# A minibinder on the helical surface of MobC

The surface covered by this binder lay mainly along helices in the C-terminal part of MobC, a plasmid mobilization relaxosome protein from Chitinophaga. It was a long strip of aliphatic and aromatic side chains, interspersed with polar and charged ones. All structures and binding effects described here were predicted by computation, and none was measured.

Target sequence: MIMEREKKSKGLQLPHVVPIRISKEKHRELSDLLQHSHCRSMSELLRNIIDNRKIVVEHWDQGSRLLLEELALIRKEIQSIGVNINQATRRVNSEKQPADRISHALDIVRFFHHADERITRLFTLMAKLSERW

Starting binder, 71 residues: MSAAFIAFVKSLLREFIDKLEAKENNPDAPPGQRKIPRRLRREFVALVADLDEWARLRKRHKKKRRKSRKR

A model of the two together, with the target as the first chain:
């Protein structure tokens, strides 16, 4: 049997089939475990359980969840700055007095300065993310 | 903040989107390992769209003045 490495088909290494029937509740439990595990199939999951092996469960890493939440906050803040820029631009378009048009233009400059911090936070987040690759 | 810098930021975001897409579509990865890259990719795509909106707002001001000419 040592020479069994020379397979003629993919099934020769695992040649025995054992059919089983399980309850709907147990099937639901195993399907949930499979979805959150590193196993690629129900058969692989069951073999690991039978062999008393650890099932590696992919946790939503607390760090990954925090990165997702921080990214969503940064995006929301960038959208808000965009809304403010749009409003100030409309005021520039409708205002006839030069001093008032300059004031609205200064608001646009201020909104872009607020964006600098948001971009810095974004780069910090991207650097953290790149460490995981 | 210059248009060149915004273009640079978008370039970096697209690079990250490409890497996350590759992780999302890896057929050898477990299903759980593809979920986080998918969500992150979607957020970065939305950020690129937000930055494109900023560029349109700047250009729309100038083009709107030309478009006000009537037939």
């Amino acid at each position: 049997m040592i020479m069994e490495r020379e397979k003629k088909s993919k099934g020769l290494q695992l040649p025995h089939v054992v059919p089983i029937r399980i309850s709907k509740e147990k099937h639901r439990e195993l399907s949930d475990l499979l979805q959150h595990s590193h196993c690629r199939s129900m058969s692989e999951l069951l073999r690991n359980i039978i062999d008393n092996r650890k099932i590696v469960v992919e946790h939503w890493d607390q760090g990954s969840r925090l990165l997702l939440e921080e990214l969503a906050l940064i995006r929301k803040e960038i959208q808000s700055i965009g809304v403010n820029i749009n409003q100030a631009t409309r005021r520039v378009n409708s205002e006839k007095q030069p001093a008032d048009r300059i004031s609205h233009a200064l608001d646009i400059v201020r909104f872009f300065h607020h964006a600098d911090e948001r971009i810095t936070r974004l780069f910090t987040l991207m650097a953290k993310l790149s460490e995981r690759w | 903040m210059s248009a060149a810098f915004i273009a640079f930021v978008k370039s970096l975001l697209r690079e990250f989107i490409d890497k996350l897409e590759a992780k999302e579509n890896n057929p050898d990865a477990p299903p759980g390992q593809r979920k986080i890259p998918r969500r992150l990719r979607r957020e970065f795509v939305a950020l690129v769209a937000d930055l494109d909106e900023w560029a349109r707002l700047r250009k729309r001001h100038k083009k709107k003045r030309r478009k006000s000419r009537k037939r």

The binder met this strip with two helices. Helix 1 lay against the target from I119 to W133. Helix 2 followed the target from W60 to N86 and also reached residues from F112 to L129. Each round made one or more replacements in the current lead, the best design up to that point. Below, target residues are labelled as such, and all others belong to the binder.

## The far end of helix 2 and the face of helix 1

In round 1, H61F left the design a stronger predicted binder than the start. The histidine, late in helix 2, had only grazed target T89, whereas the phenylalanine settled against target A105 and I108. Nearby, L57 picked up target I85 and W54 lost target G82. A nonpolar ring probably suited this hydrophobic patch better than a polar one. The variant became the current lead.

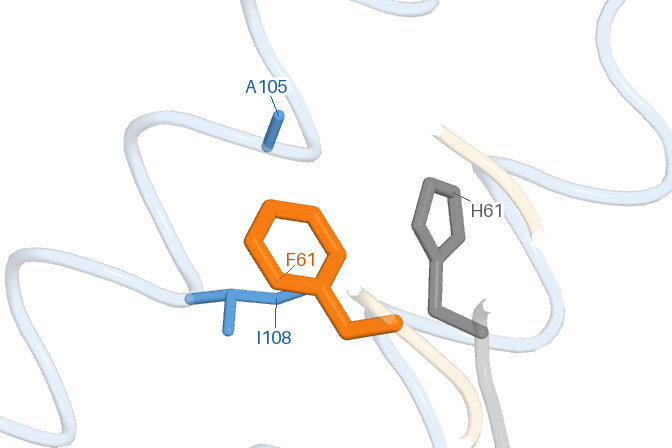
H61F beside target A105 and I108, with the old binder laid onto the new pose; the old side chain is gray, the new one orange and the target residues blue. Only one of the repeated predictions is pictured each time, with dashes for its possible hydrogen bonds; a bond that most other predictions lack is treated as absent in the text.

Round 2 tried L12V, which in silico lowered affinity for the target. Valine at this helix 1 position touched target F123 and M126, just as leucine had, while F8 gained target F123 and P37 lost target W60. The contacts alone did not explain the drop, though valine's shorter reach and lower helix propensity may have contributed.

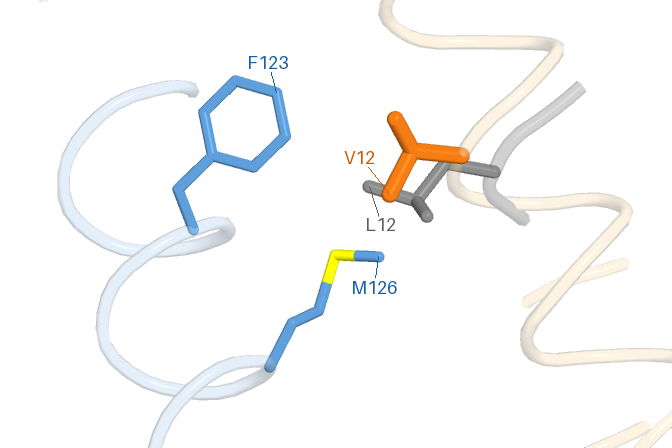
L12V with target F123 and M126.

Round 3 flagged F16M for a possible large loss of affinity. F16, on helix 1, had rested against target M126, L129 and W133. The variant could not be placed on the target with confidence, so its contacts were unknown. A flexible methionine may have been a poor substitute for a broad, rigid ring.

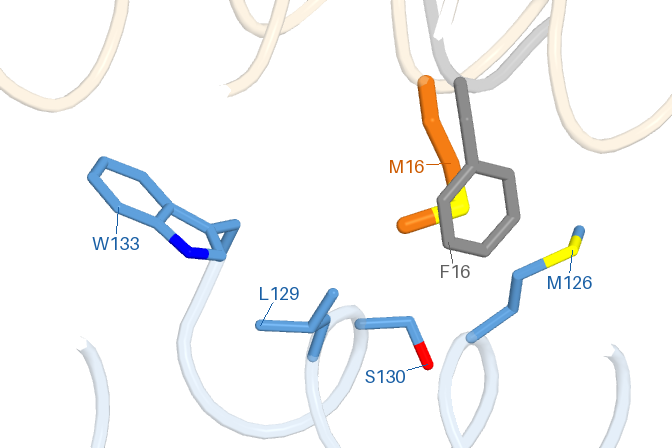
F16M with target M126, L129, S130 and W133.

Carrying K19M/S68I in round 4, the binder was predicted to bind far worse than the current lead. K19 had lain against target W133, and S68, near the binder's C terminus, had just brushed target R101. No reliable bound structure emerged. Both replacements exchanged a polar side chain for a hydrophobic one, and their effects could not be separated.

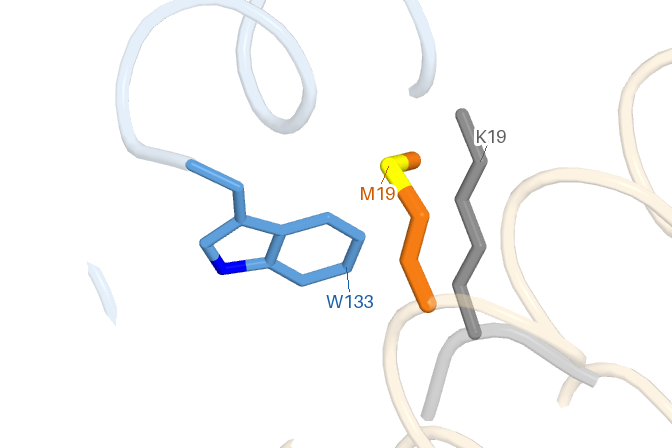
K19M with target W133.

In round 5, modelled binding strength for the F16L variant seemed far lower than for the current lead. As with methionine, there was no trustworthy model to show what became of the contacts with target M126, L129 and W133. The two results suggested that hydrophobicity alone was insufficient here, and that the ring's size or flat shape mattered.

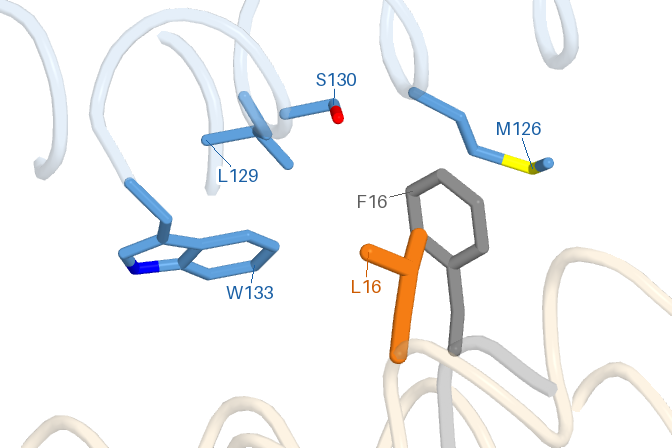
F16L with target M126, L129, S130 and W133.

## The early turns of helix 2 and the binder's N-terminal segment

In round 6, I36T left the design a weaker predicted binder. Isoleucine, early in helix 2, had touched target W60 and S64, and threonine kept only the tryptophan. L40 also lost target W60, although F16 gained target S130. The smaller, more polar side chain probably covered the tryptophan less well.

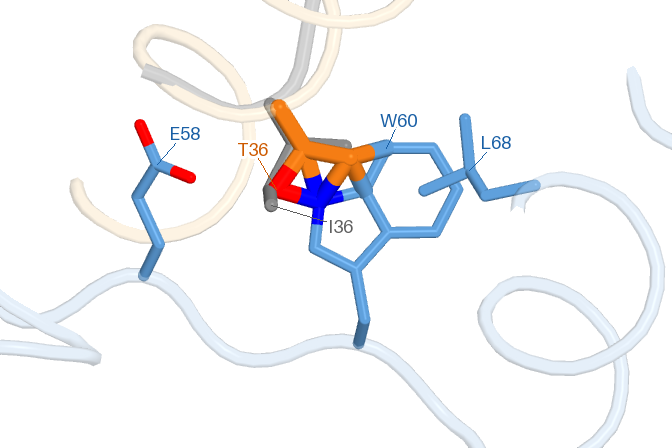
I36T with target E58, W60 and L68, the old binder laid onto the new pose.

Round 7 tried F44R, which in silico sharply lowered affinity. F44 had reached from helix 2 into a cluster formed by target L71, M126 and L129. The variant's placement was too uncertain to interpret, but a likely problem was the cost of burying a charge among nonpolar side chains.

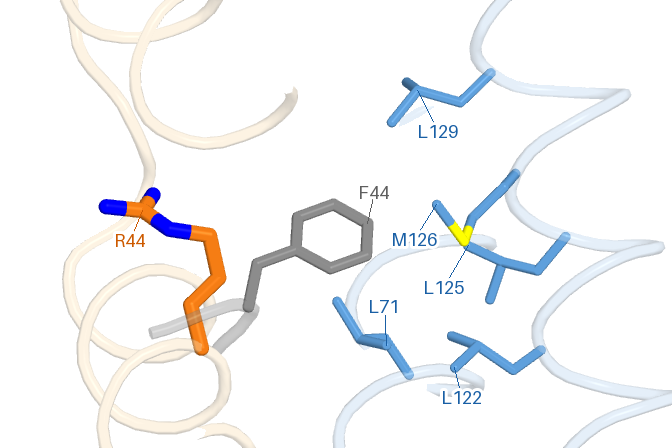
F44R laid onto the earlier design's pose, with target L71, L122, L125, M126 and L129.

Round 8 flagged L12Y for a possible large loss of affinity. Leucine had fitted against target F123 and M126, and with tyrosine no dependable complex was obtained. Since the smaller valine had also scored below leucine, the position appeared sensitive to size in both directions.

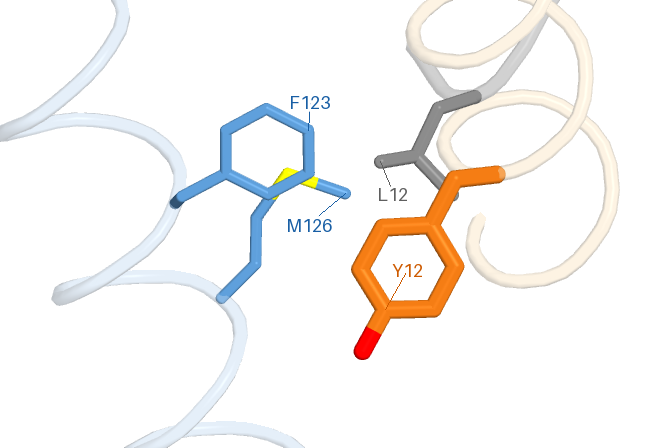
L12Y with target F123 and M126.

Carrying M1F in round 9, the binder was expected to bind about as well as the current lead. Methionine in the N-terminal loop had touched target I119, and phenylalanine added target F112 and A115. Elsewhere, L40 gained target L129 and I36 lost target S64. The wider contact brought no clear benefit, perhaps because a chain end is mobile, and the replacement was not kept.

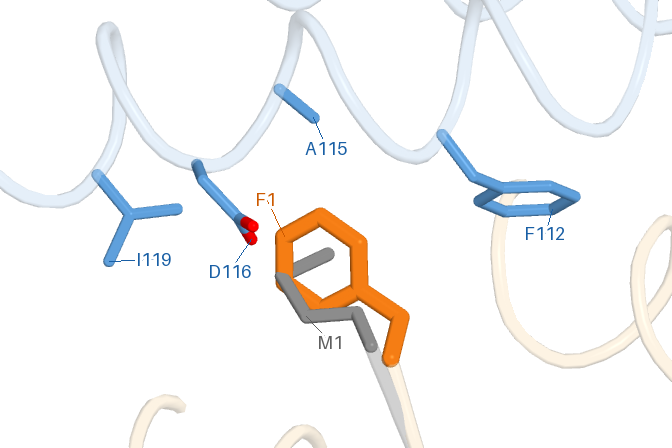
M1F with target F112, A115, D116 and I119.

In round 10, computed binding strength for the L40F variant seemed higher than for the current lead. Leucine had contacted target W60 and L68. Phenylalanine kept both and extended to target S64, L67, L71 and L129, apparently filling a largely hydrophobic hollow that leucine had left partly empty. F16 also gained target S130, while I36 lost target S64. The current lead became L40F/H61F.

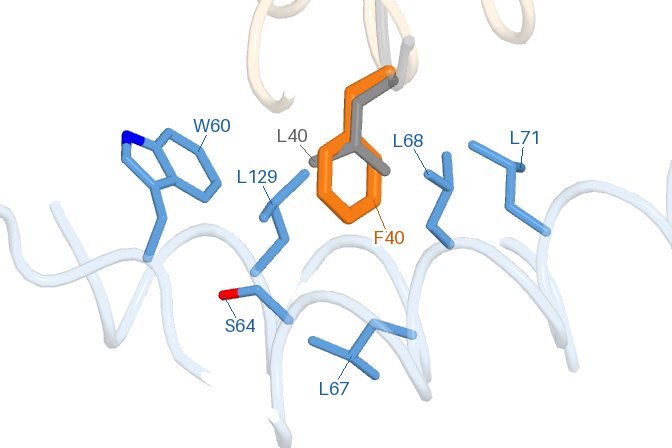
L40F with target W60, S64, L67, L68, L71 and L129.

In round 11, V9F/F40R left the design a much weaker predicted binder. On helix 1, F9 kept valine's contacts with target I119 and F123 and added target L122 and M126. R40 formed a salt bridge with target E58, but of the ring's former partners it retained only target L68, and the binder shifted on the target. Emptying the hollow was a plausible cause, though crowding at position 9 could not be excluded.

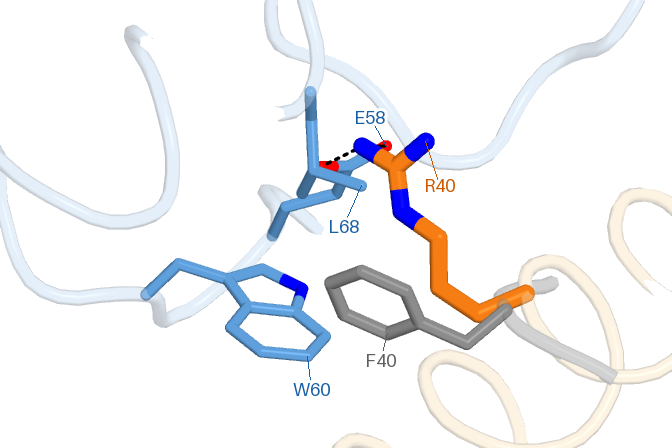
F40R with target E58, W60 and L68, the old binder laid onto the new pose.

Round 12 tried F8R/L12S, which in silico lowered affinity. F8 had only skimmed target F123, and arginine found no steady partner. S12 scarcely reached target F123 and M126, which leucine had covered. D50 gained a salt bridge with target R75, but K19, P37 and F40 lost target W133, W60 and L71, respectively. Poorer packing at position 12 fitted the earlier results there, although neither replacement was tested alone.

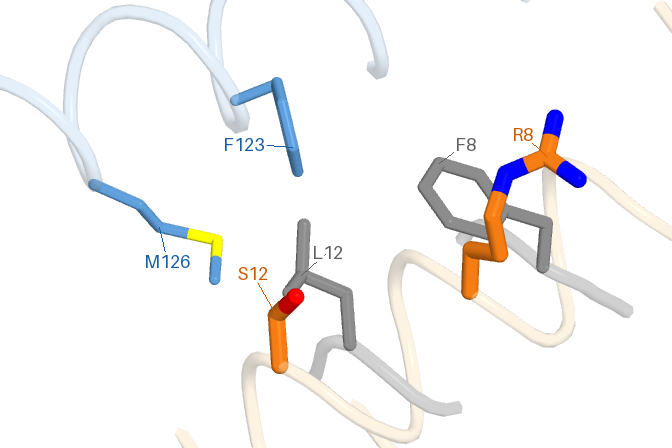
F8R/L12S with target F123 and M126.

## Along helix 2 and across to helix 1

Round 13 flagged L47Y/D50V for a possible gain in affinity. In the middle of helix 2, L47 had touched target R75, I78 and L122. Tyrosine lay against target L71, I74, R75 and L122 and hydrogen-bonded to the backbone of target L71 and R75. Valine made close contact with target I78 and Q79, which aspartate had merely grazed. Farther along, W54 gained target I85, while L57, R58 and F61 lost target I85, F112 and I108, respectively.

The pair may have worked by giving a hydroxyl group backbone partners while keeping target I78 under nonpolar cover, but neither replacement could be credited alone. Both were carried into the current lead.

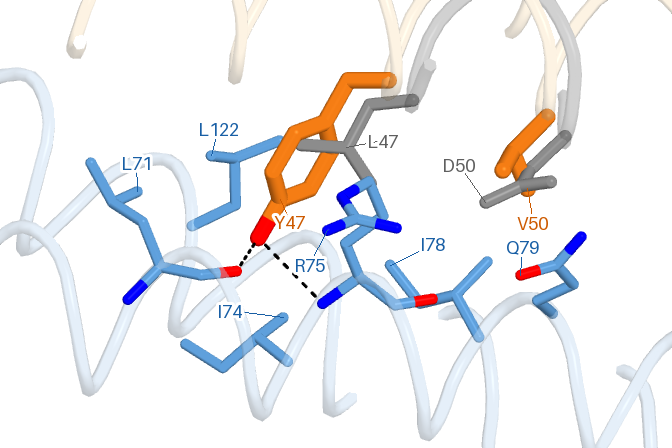
L47Y/D50V with target L71, I74, R75, I78, Q79 and L122.

Carrying F40W in round 14, the binder was predicted to bind far worse than the current lead. Tryptophan reached target W133 but gave up target L67 and L71. K19 and K23 both lost target W133, and F5 lost target I119, while F8, R58 and F61 gained contacts. The larger ring probably fitted the hollow less well and disturbed helix 1.

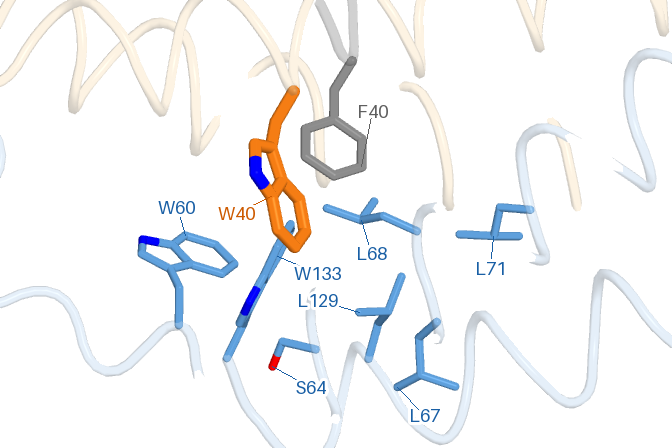
F40W with target W60, S64, L67, L68, L71, L129 and W133.

In round 15, modelled binding strength for the F44Y variant seemed far lower than for the current lead. Tyrosine kept target L71 and L129 but lost target M126. F5, V9 and F16 lost target I119, F123 and L129, respectively, and gains elsewhere, including a backbone hydrogen bond from M1 to target D116, did not compensate. Taken with the arginine result, this suggested that the site tolerated polar groups poorly, even a single hydroxyl.

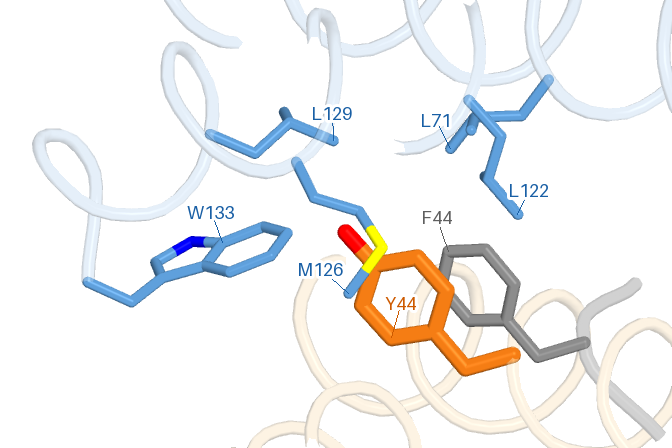
F44Y with target L71, L122, M126, L129 and W133.

In round 16, L57T left the design an about equally good predicted binder. Leucine, late in helix 2, had touched target G82 and N86, and threonine kept only the asparagine. A large hydrophobic side chain apparently added little beside this polar neighbour. The current lead retained L57.

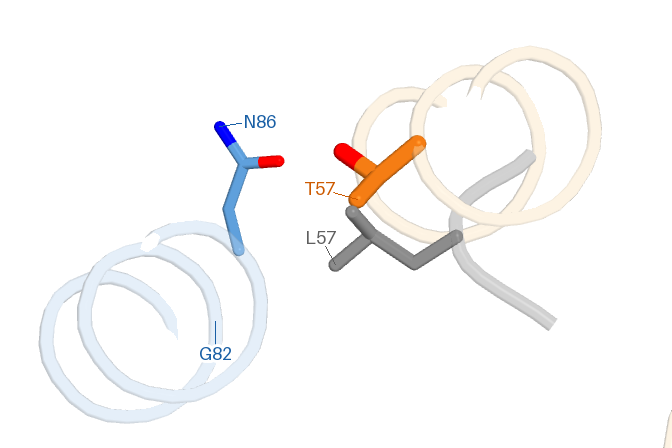
L57T with target G82 and N86.

Round 17 tried V9Y/I36Y, which in silico greatly lowered affinity. Y9 added target I119 to valine's contact with target F123. I36 had touched target W60 and D61, whereas Y36 left the tryptophan, hydrogen-bonded to target D61 and also met target S64 and L68. L57, R58 and F61 regained contacts, but F5 lost target I119 and F123, and F16 lost target L129. Either bulky ring, or both, may have unseated helix 1.

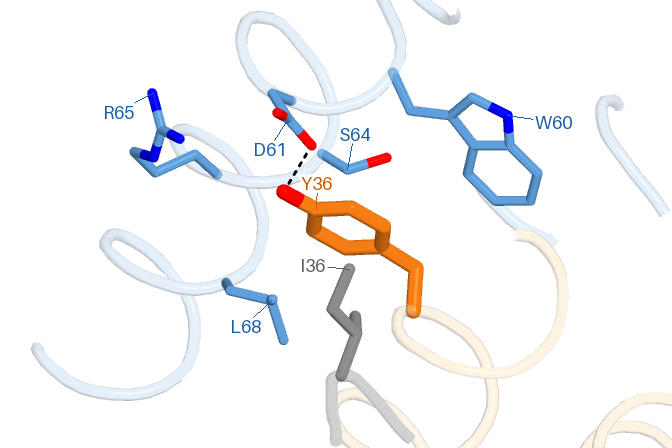
I36Y with target W60, D61, S64, R65 and L68.

## The interface as a whole

The best design was the lead from round 13, L40F/L47Y/D50V/H61F. It was predicted to bind far better than the start, and its interface was modelled with confidence.

Final binder: MSAAFIAFVKSLLREFIDKLEAKENNPDAPPGQRKIPRRFRREFVAYVAVLDEWARLRKRFKKKRRKSRKR

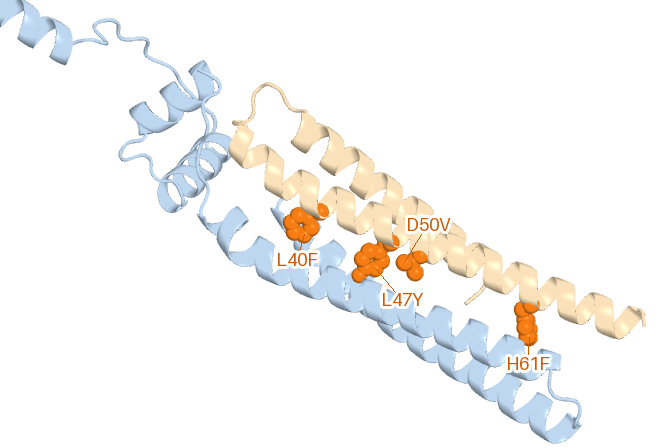
The whole final complex, with the target pale blue, the binder pale orange and the side chains that differ from the start as orange spheres.

The predictions favored a core of phenylalanines at binder positions 16, 40 and 44, all touching target L129 and together covering target W60, L67, L68, L71, M126 and W133. The preference was narrow. Methionine and leucine did not substitute at 16, leucine seemed too small and tryptophan too large at 40, and arginine and tyrosine were both strongly disfavored at 44.

Around that core, they favored medium-sized aliphatic side chains: leucine at 12 against target F123 and M126, and isoleucine at 36 against target W60. Along helix 2, they favored tyrosine at 47, with backbone partners for its hydroxyl, together with valine at 50. Phenylalanine was preferred to histidine at 61, although in the final model it touched target T89 instead of its earlier partners. W54 and the salt bridge from E43 to target R75 remained in the interface but were never varied, and positions 1 and 57 each tolerated the one replacement tried.

The changes to avoid, by these predictions, were shrinking or enlarging closely fitted side chains and putting charge or polarity into the nonpolar core. Large rings at position 9 were also suspect, though they were tried only alongside other replacements. Overall, the predictions favored new contacts that left helix 1 seated and the phenylalanine core intact.